# A helical minibinder and an HscB co-chaperone

The starting design is a minibinder with two helices, modelled against a co-chaperone protein HscB homolog from Myxococcota. Structures and binding outcomes here all come from structure prediction, not from measurement.

Target sequence: MSTDPFRTLGLPARFDLDAQEIERRYRELQKALHPDRFVGASAQERRLSLSKAVEVNEAYRTLRDDLARARALLALRGHDVKDGQPADPEFLMDVMERREALSEARSARDVGKARALAEKVRRENDRARQEITTLFEREAEPARIADVLSKMRYYRRFLDEVEVIEEEALS

Starting binder sequence: MSEKEKERLIRKIDRITDELIEELNELLDEVEEDDDDDDDDEKKEFLKMAMVYVGSFKMKMIDLVRAQ

Co-folded model of the target and the binder:
Amino acid sequence: MSTDPFRTLGLPARFDLDAQEIERRYRELQKALHPDRFVGASAQERRLSLSKAVEVNEAYRTLRDDLARARALLALRGHDVKDGQPADPEFLMDVMERREALSEARSARDVGKARALAEKVRRENDRARQEITTLFEREAEPARIADVLSKMRYYRRFLDEVEVIEEEALS
Amino acid sequence: MSEKEKERLIRKIDRITDELIEELNELLDEVEEDDDDDDDDEKKEFLKMAMVYVGSFKMKMIDLVRAQ
């Protein structure tokens, strides 16, 4: 399985990538490989360009997602990181308390409180993104990187739930 | 349309189209695992083309939203 999404999009293999550059590269390749450009080509050429276009789509979906990007980078370094819970008991307690606070905000239809919780989580996620960038640059142990990723997965789920609450308030 | 509304709509477009691409890719994986079916070449080509067209549609919709 050739799954080097960085090579597929022609981007450096690192975590700290510019989202606009990822999108720009994707758009260029999507245009170059679009099926409409191969209508007069041989069947073999069409199949090859389609397979490459699908590969480009998968690479884009991987690299635009912070969590998937980190896992792909670890895989390139020979590490298969499995999903796990954060090791820190105090973090797990904070998770439980925040879930409870968000549930109360949702039941009360208190969008302002949900947004305030989200803002705190966004700041924590930003710090986690900075930490994982540094860990990749220093070639830290995969277990250390996996622990940060497990926290980032929690932050993602929490922020997704806040977005649902915000959408409910608009309907 | 406010910038907040544009961002929200773009996220919805992204989510829906990514889900469709993912389902098409799952079907493609099923077809590729069955190596002995000669009809599979046409199914593979269709699924790949559909995935590519969904990706193109997504980017055009995002462009339309950004132009508002």

The binder's first helix makes mostly charged contacts, reaching target Arg61, Arg64 and Glu163. Its second helix lays hydrophobic side chains against target Pro35, Leu50 and Val54, passes the target's His34 loop, and ends in salt bridges to target Glu23 and Arg27. Every swap is in the binder, and each mutant is built on and compared with the best design so far.

## The salt bridges and the Leu50 patch

The first mutant is p.Asp14Gln/p.Glu22Lys/p.Glu45Gln. These acids pair with target Arg64, Arg61 and Arg46, respectively. With the swaps in place, predicted binding stays level, and the starting design is kept. Gln14 and Gln45 rest against target Arg64 and Arg47, Lys22 finds no lasting partner, and binder Asp18 loses its link to target Arg61. The lost ion pairs appear dispensable, perhaps because water competes for them.

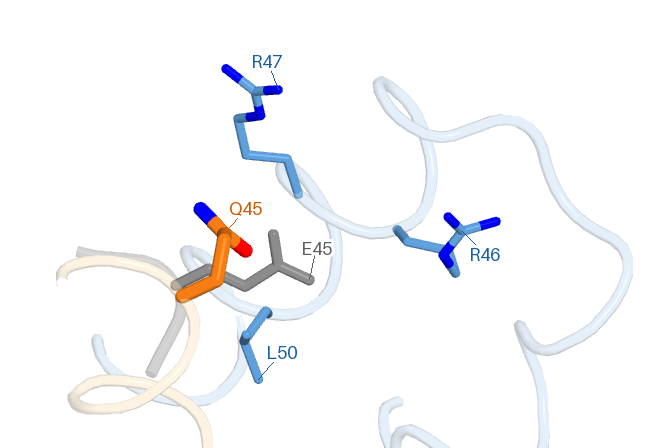
The p.Glu45Gln swap beside target Arg46, Arg47 and Leu50, with the old side chain gray, the new one orange and target residues blue. Dashes in these pictures mark polar contacts in a single prediction; the description keeps to bonds found in a majority of the models.

In p.Asp14Glu/p.Lys48Phe, Asp14 starts out paired with target Arg64, while Lys48 lies along target Leu50 and Val54 and hydrogen-bonds to target Ser51. I'd call this mutant a predicted loser for binding. Glu14 keeps the salt bridge. Phe48 touches target Ser51 and Val54 but gives up Leu50 and the hydrogen bond, so it may fit less well than a flexible chain with a polar tip.

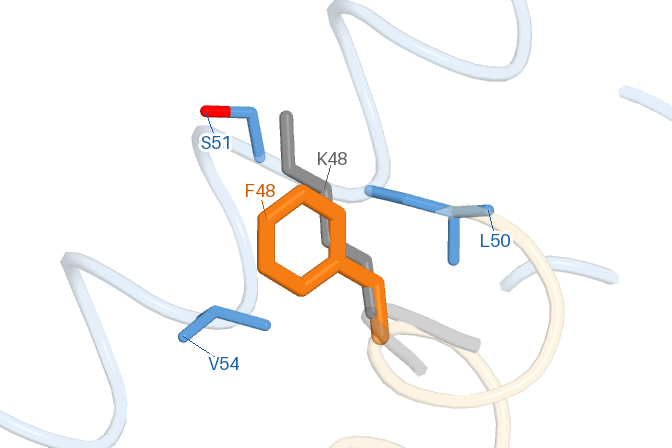
The p.Lys48Phe swap beside target Leu50, Ser51 and Val54.

Next is p.Glu22Gln/p.Met49Gly/p.Asp63Ala. Glu22 pairs with target Arg61, Met49 covers target Pro35 and Leu50, and Asp63 pairs with target Arg27. If the binder undergoes these swaps, its complex is expected to form far less readily. Gln22 still hydrogen-bonds to target Arg61, though binder Asp18 lets go of it. Gly49 only grazes target Leu50, and Ala63 loses contact. Lost hydrophobic cover, glycine's weakness in helices and the broken ion pairs could all contribute.

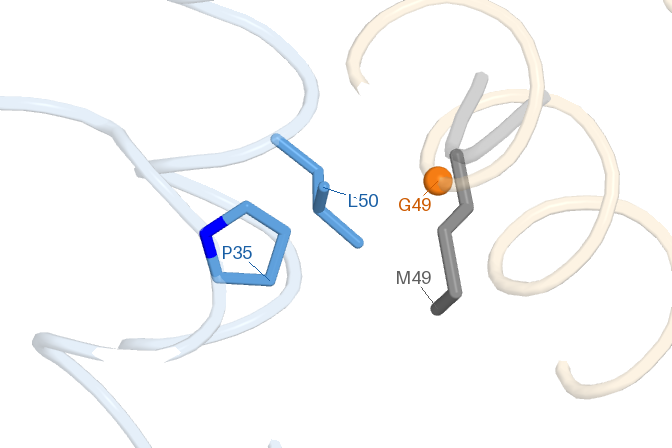
The p.Met49Gly swap beside target Pro35 and Leu50.

The mutant p.Lys48Glu/p.Met59Phe changes the lysine at target Leu50, Ser51 and Val54, and the methionine spanning target Glu23, Tyr26 and Arg27. The forecast on the target: probable impairment. Glu48 loses the hydrogen bond and pairs with target Arg47, while binder Glu45 parts from target Arg46. Phe59 keeps the methionine's neighbours and adds target Tyr60. With gains as well as losses, the contacts offer no clear explanation.

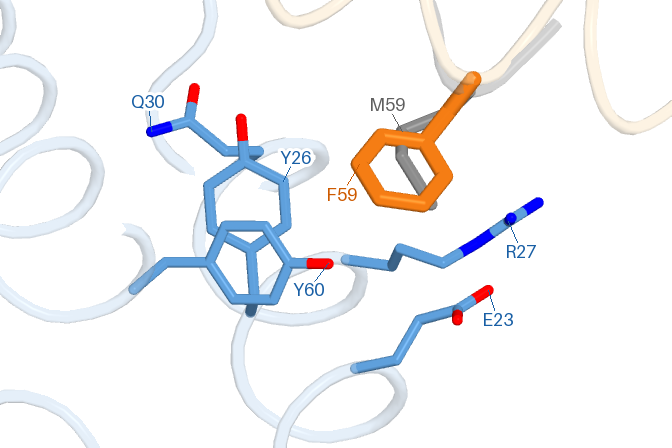
The p.Met59Phe swap among target Glu23, Tyr26, Arg27 and Tyr60.

In p.Arg8Lys/p.Lys48Ala/p.Gly55Tyr, Arg8 skims target Glu167 and Leu170, Lys48 meets target Leu50, Ser51 and Val54, and the Gly55 backbone hydrogen-bonds to target Gln30. With these swaps in place, predicted binding falls. Lys8 stays marginal, Ala48 reaches only target Leu50, and Tyr55 leans on target Asn57 without the backbone bond. Either the shortened side chain or the added ring could be responsible.

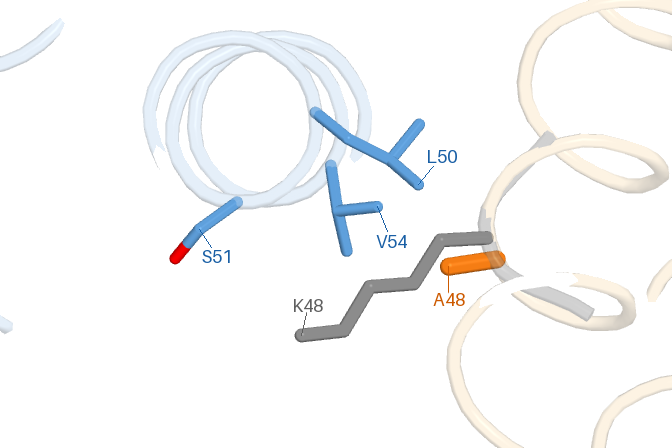
The p.Lys48Ala swap beside target Leu50, Ser51 and Val54.

## The His34 loop and its flanking helices

The mutant p.Glu22Trp/p.Ser56Tyr replaces an acid paired with target Arg61 and a serine hydrogen-bonded to target His34. I'd call it a predicted winner, and it becomes the best design so far. Trp22 has no lasting partner, and binder Asp18 releases target Arg64. Tyr56, however, nestles against target Gln30, His34 and Pro35 and hydrogen-bonds to the backbone of Gln30 and His34. Filling space that serine cannot reach is the likelier source of the gain, though the swaps are not tested apart.

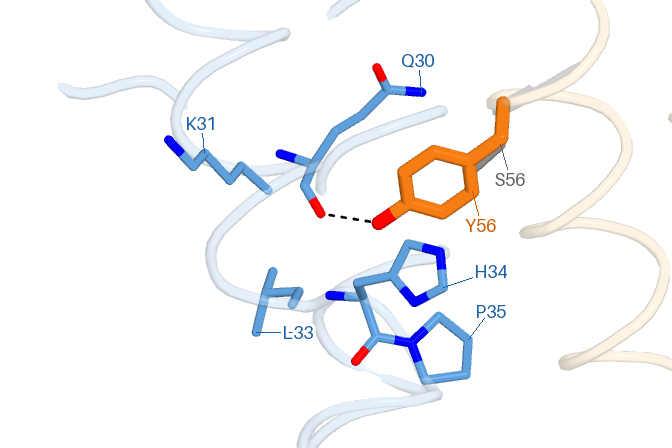
The p.Ser56Tyr swap beside target Gln30, His34 and Pro35.

On this new background comes p.Glu45His/p.Met59Phe. Glu45 pairs with target Arg46 and touches target Leu50, and Met59 spans target Glu23, Tyr26 and Arg27. The modelled complex forms far less readily. His45 keeps only target Leu50, and Phe59 only target Arg27. Binder Asp18 regains target Arg64, but Gly55 loses its bond to target Gln30 and Tyr56 loosens from target His34 and Pro35. A rigid ring at 59 may disturb the neighbouring fit.

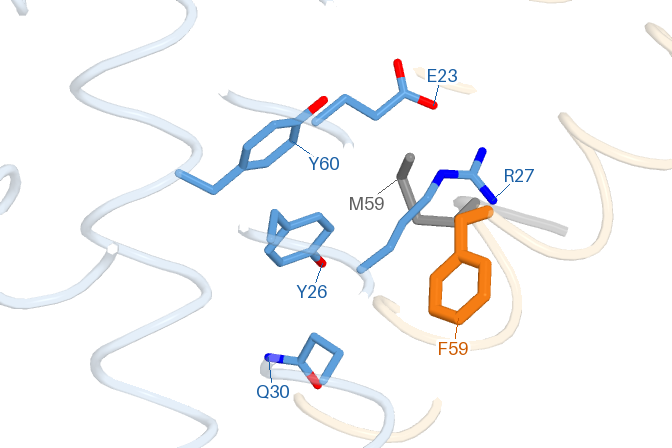
The p.Met59Phe swap among target Glu23, Tyr26, Arg27 and Gln30.

In p.Asp18Pro/p.Tyr53Ala, Asp18 is paired with target Arg61 and Tyr53 rests on target Pro35. The prediction on the target: probable severe impairment. The mutant cannot be placed with confidence, so its contacts are unknown. Proline tends to break helices and alanine removes a ring from the interface, and either might suffice.

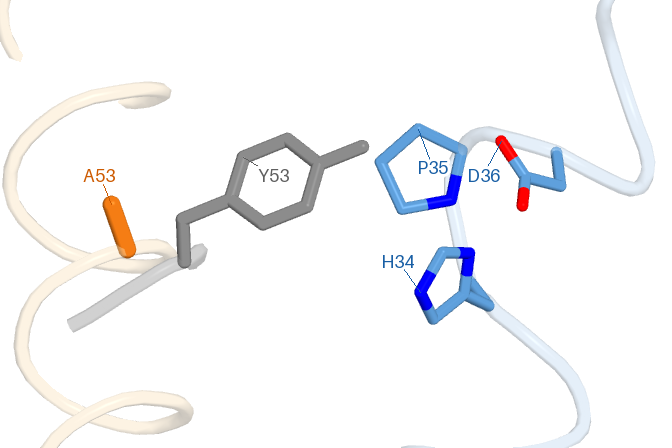
The p.Tyr53Ala swap beside target His34, Pro35 and Asp36.

The mutant p.Arg11Asn/p.Met59Ile alters the arginine paired with target Glu163 and the methionine over target Glu23, Tyr26 and Arg27. With these swaps in place, predicted binding falls sharply. Asn11 makes no lasting contact, Ile59 keeps target Tyr26 and Arg27 but not Glu23, and binder Gly55 loses its bond to target Gln30. The missing salt bridge is a plausible cause, since asparagine is short and uncharged.

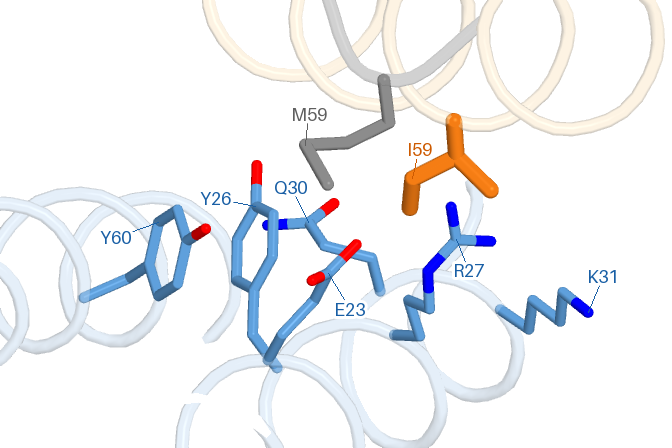
The p.Met59Ile swap among target Glu23, Tyr26 and Arg27.

In p.Met49Ile/p.Tyr56Thr/p.Asp63Gln, Met49 covers target Pro35 and Leu50, Tyr56 sits against target Gln30, His34 and Pro35, and Asp63 pairs with target Arg27. I'd call this a heavy loser for predicted binding. Ile49 keeps its partners, but Thr56 just brushes target His34, Gln63 touches target Arg27 without an ion pair, and the Gly55 backbone bond goes. Too little bulk at 56 and the lost charge at 63 are both suspects.

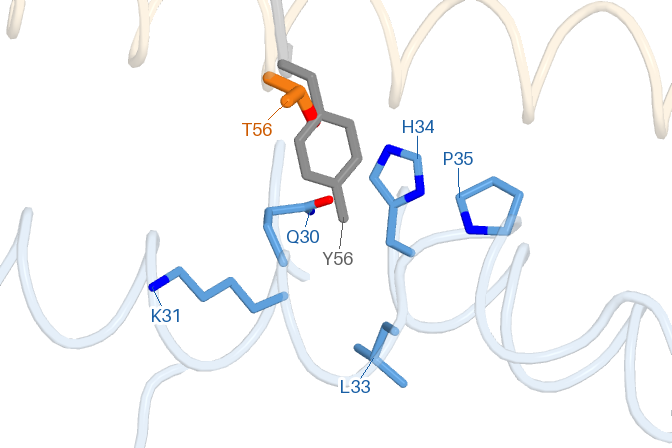
The p.Tyr56Thr swap beside target Gln30, His34 and Pro35.

The mutant p.Leu27Glu/p.Tyr56Met changes a leucine with no lasting target contact and the tyrosine bonded to the backbone of target Gln30 and His34. Its complex is expected to form about as readily, so the best design so far stands. Glu27 also stays clear of the target. Met56 covers target His34 and Pro35 without hydrogen bonds, suggesting that bulk against the loop matters more than the hydroxyl.

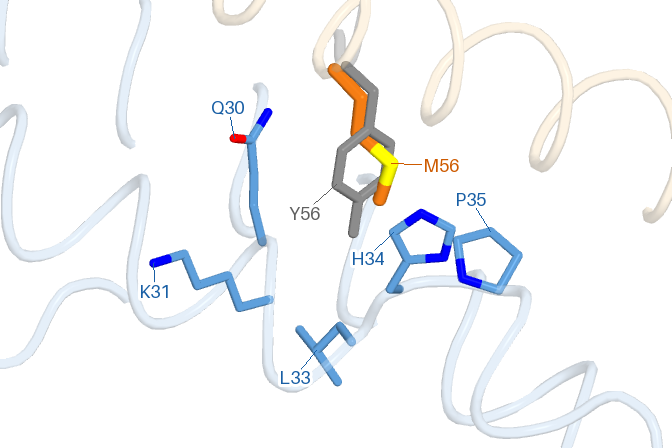
The p.Tyr56Met swap beside target Gln30, His34 and Pro35.

In p.Asp18Gln/p.Met49Phe/p.Val52Tyr, Asp18 pairs with target Arg61, Met49 covers target Pro35 and Leu50, and Val52 fits among target Pro35, Leu50, Ala53 and Val54. The forecast on the target: probable severe impairment. Gln18 hardly reaches target Arg61, while Phe49 keeps its partners. Tyr52 shifts toward the target's loop and bonds to the backbone of target Gln30, which binder Gly55 and Tyr56 both release. The new ring may crowd them out, and the lost salt bridge could add to the cost.

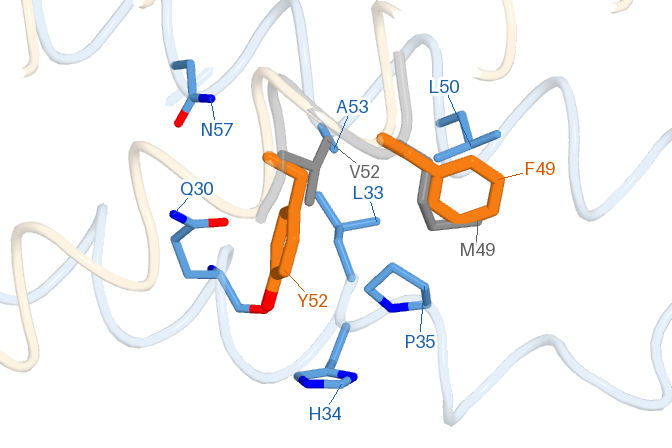
The p.Val52Tyr and p.Met49Phe swaps among target Gln30, His34, Pro35 and Leu50.

## The Tyr60 region and the second helix

The mutant p.Asp14Tyr/p.Lys44Val replaces an acid paired with target Arg64 and a lysine with no lasting target contact. With these swaps in place, predicted binding rises, giving a new best design so far. Tyr14 lies against target Tyr60 and Arg64 and hydrogen-bonds to Tyr60, while Val44 stays off the target. Binder Lys4 and Lys58 also no longer sit near the like charges of target Arg115 and Arg64. Broader packing at 14 and reduced repulsion may both help.

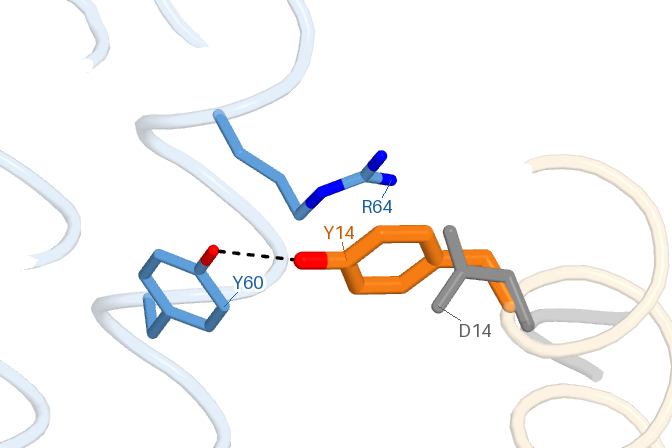
The p.Asp14Tyr swap beside target Tyr60 and Arg64.

In p.Lys48Leu/p.Met49Leu, Lys48 meets target Leu50, Ser51 and Val54, and Met49 covers target Pro35 and Leu50. I'd call it neutral for predicted binding, and it is not kept. Leu48 touches only target Leu50, Leu49 preserves the methionine's contacts, and binder Val44 now reaches target Arg47. Leucine seems an adequate substitute at 49, and the lysine's hydrogen bond appears nonessential here.

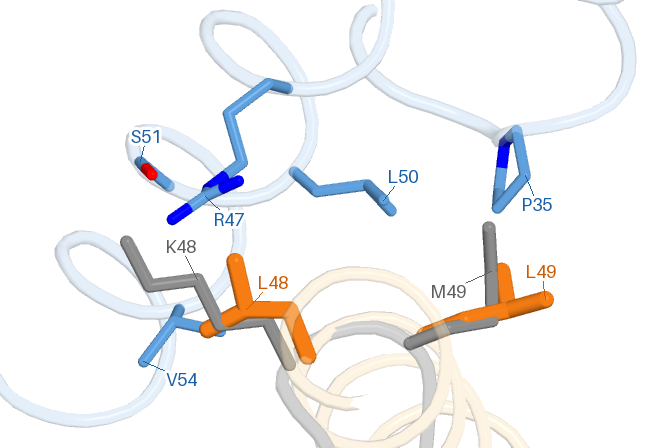
The p.Lys48Leu and p.Met49Leu swaps beside target Pro35, Leu50, Ser51 and Val54.

Next is p.Arg15Tyr/p.Tyr56Phe/p.Met59Val. Arg15 currently pairs with target Glu163, Tyr56 lies against target Gln30, His34 and Pro35, and Met59 spans target Glu23, Tyr26 and Arg27. This complex is expected to form less readily. Tyr15 loses contact, Phe56 touches target Gln30 and His34 without hydrogen bonds, and Val59 reaches only target Tyr26. Because Met56 managed without those bonds, the lost ion pair and the small valine are likelier causes.

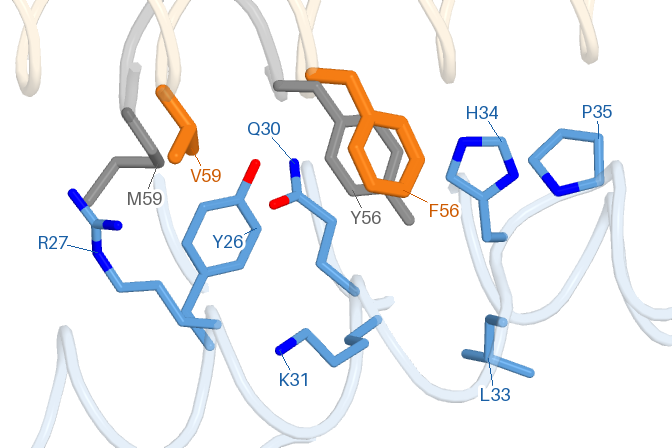
The p.Tyr56Phe and p.Met59Val swaps beside target Tyr26, Arg27, Gln30 and His34.

In p.Ile21Thr/p.Trp22Asp/p.Lys58Ala, neither Ile21 nor Trp22 holds a target contact, and Lys58 only skims target Tyr26 and Tyr60. The prediction on the target: probable improvement, making this the best design so far. Thr21 touches target Arg61, Asp22 pairs with it, and Ala58 stands clear. Binder Asp18 regains target Arg64, and the backbone bond between binder Met51 and target Asn57 is new. Adding an acid and removing a lysine plausibly suits this arginine-rich surface.

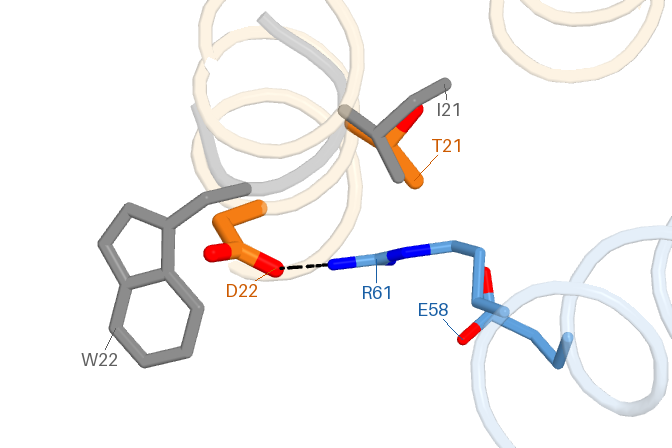
The p.Ile21Thr and p.Trp22Asp swaps beside target Glu58 and Arg61.

The mutant p.Tyr14Leu/p.Met59Ile alters the tyrosine at target Tyr60 and Arg64 and the methionine at target Glu23, Tyr26 and Arg27. With these swaps in place, predicted binding stays level, and neither is kept. Leu14 retains target Arg64, and Ile59 retains target Tyr26 and Arg27. Tolerance of isoleucine here points to p.Arg11Asn as the main cost in the earlier pairing, although the background differs.

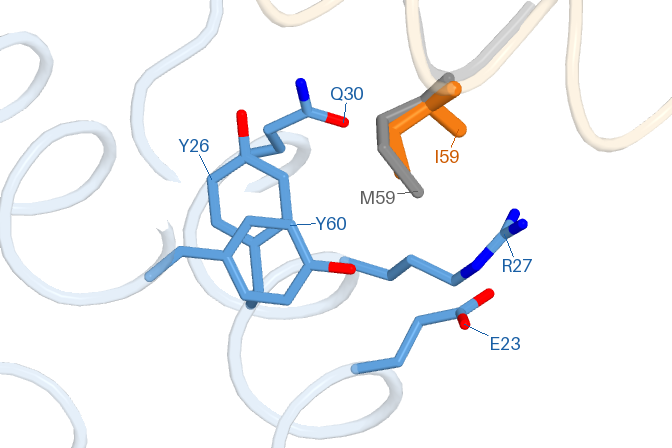
The p.Met59Ile swap among target Glu23, Tyr26, Arg27 and Tyr60.

In p.Tyr14Trp/p.Tyr56Phe, Tyr14 hydrogen-bonds to target Tyr60, and Tyr56 to the backbone of target Gln30 and His34. I'd call this mutant neutral for predicted binding, leaving the best design so far unchanged. Trp14 still lies against target Tyr60 and Arg64, and Phe56 against target Gln30 and His34. The hydrogen bonds vanish, again suggesting that packing does most of the work.

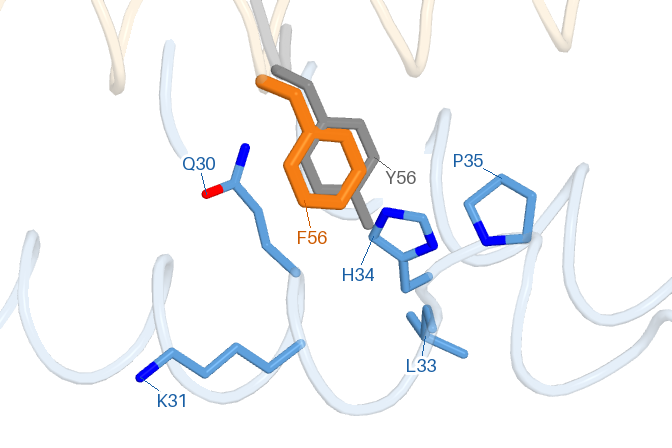
The p.Tyr56Phe swap beside target Gln30, His34 and Pro35.

The mutant p.Gly55Asn/p.Tyr56Ile changes the glycine bonded to target Gln30 and the neighbouring tyrosine at the target's loop. Its complex is expected to form about as readily, and it is set aside. Asn55 keeps the backbone bond and touches target Asn57, while Ile56 meets target Gln30 and His34. Binder Met51 loses its bond to target Asn57, and Glu45 regains target Arg46. There seems to be room for a modest side chain at 55.

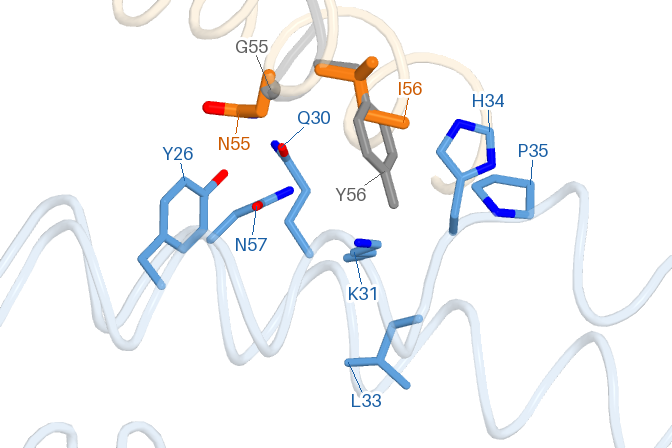
The p.Gly55Asn and p.Tyr56Ile swaps beside target Gln30, His34 and Asn57.

## The whole interface

The best design overall carries p.Asp14Tyr/p.Ile21Thr/p.Glu22Asp/p.Lys44Val/p.Ser56Tyr/p.Lys58Ala relative to the start. It is predicted to bind far better than the starting design, with a confidently modelled interface.

Final binder sequence: MSEKEKERLIRKIYRITDELTDELNELLDEVEEDDDDDDDDEKVEFLKMAMVYVGYFAMKMIDLVRAQ

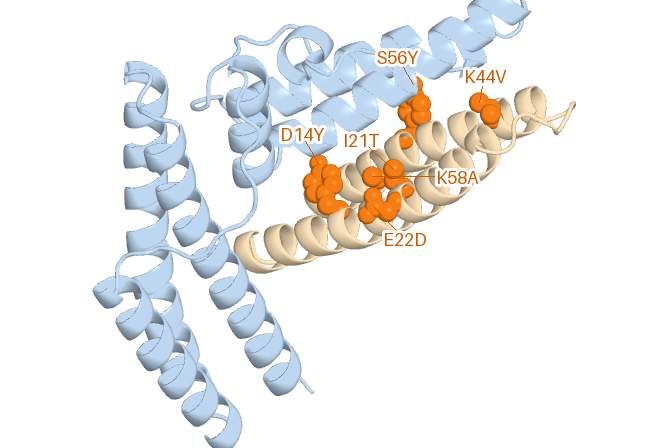
The final complex, with the target pale blue, the binder pale orange and side chains that differ from the start as orange spheres.

Since swaps always come in groups, preferences at single positions are inferences. On the binder's second helix, the predictions favor a sizeable side chain at 56 against target Gln30, His34 and Pro35. Tyrosine serves, while methionine, phenylalanine and isoleucine can substitute. They also favor hydrophobic cover of target Pro35, Leu50 and Val54, with methionine or leucine at 49, compact Val52, Tyr53, and lysine or leucine at 48. Position 55 suits glycine or asparagine, which keep the backbone bond to target Gln30. At 59, methionine or isoleucine fits against target Tyr26 and Arg27, with Asp63 pairing to that arginine.

On the first helix, the predictions favor an aromatic residue or leucine at 14 beside target Arg64, acids at 18 and 22 toward the target's Arg61 and Arg64 patch, and Arg11 toward target Glu163.

They disfavor mutants that put proline or glycine into the binder's helices, add rings at 48, 49, 52, 55 or 59, shrink 53 to alanine or 56 to threonine, or remove the charges at 11, 15, 18 or 63.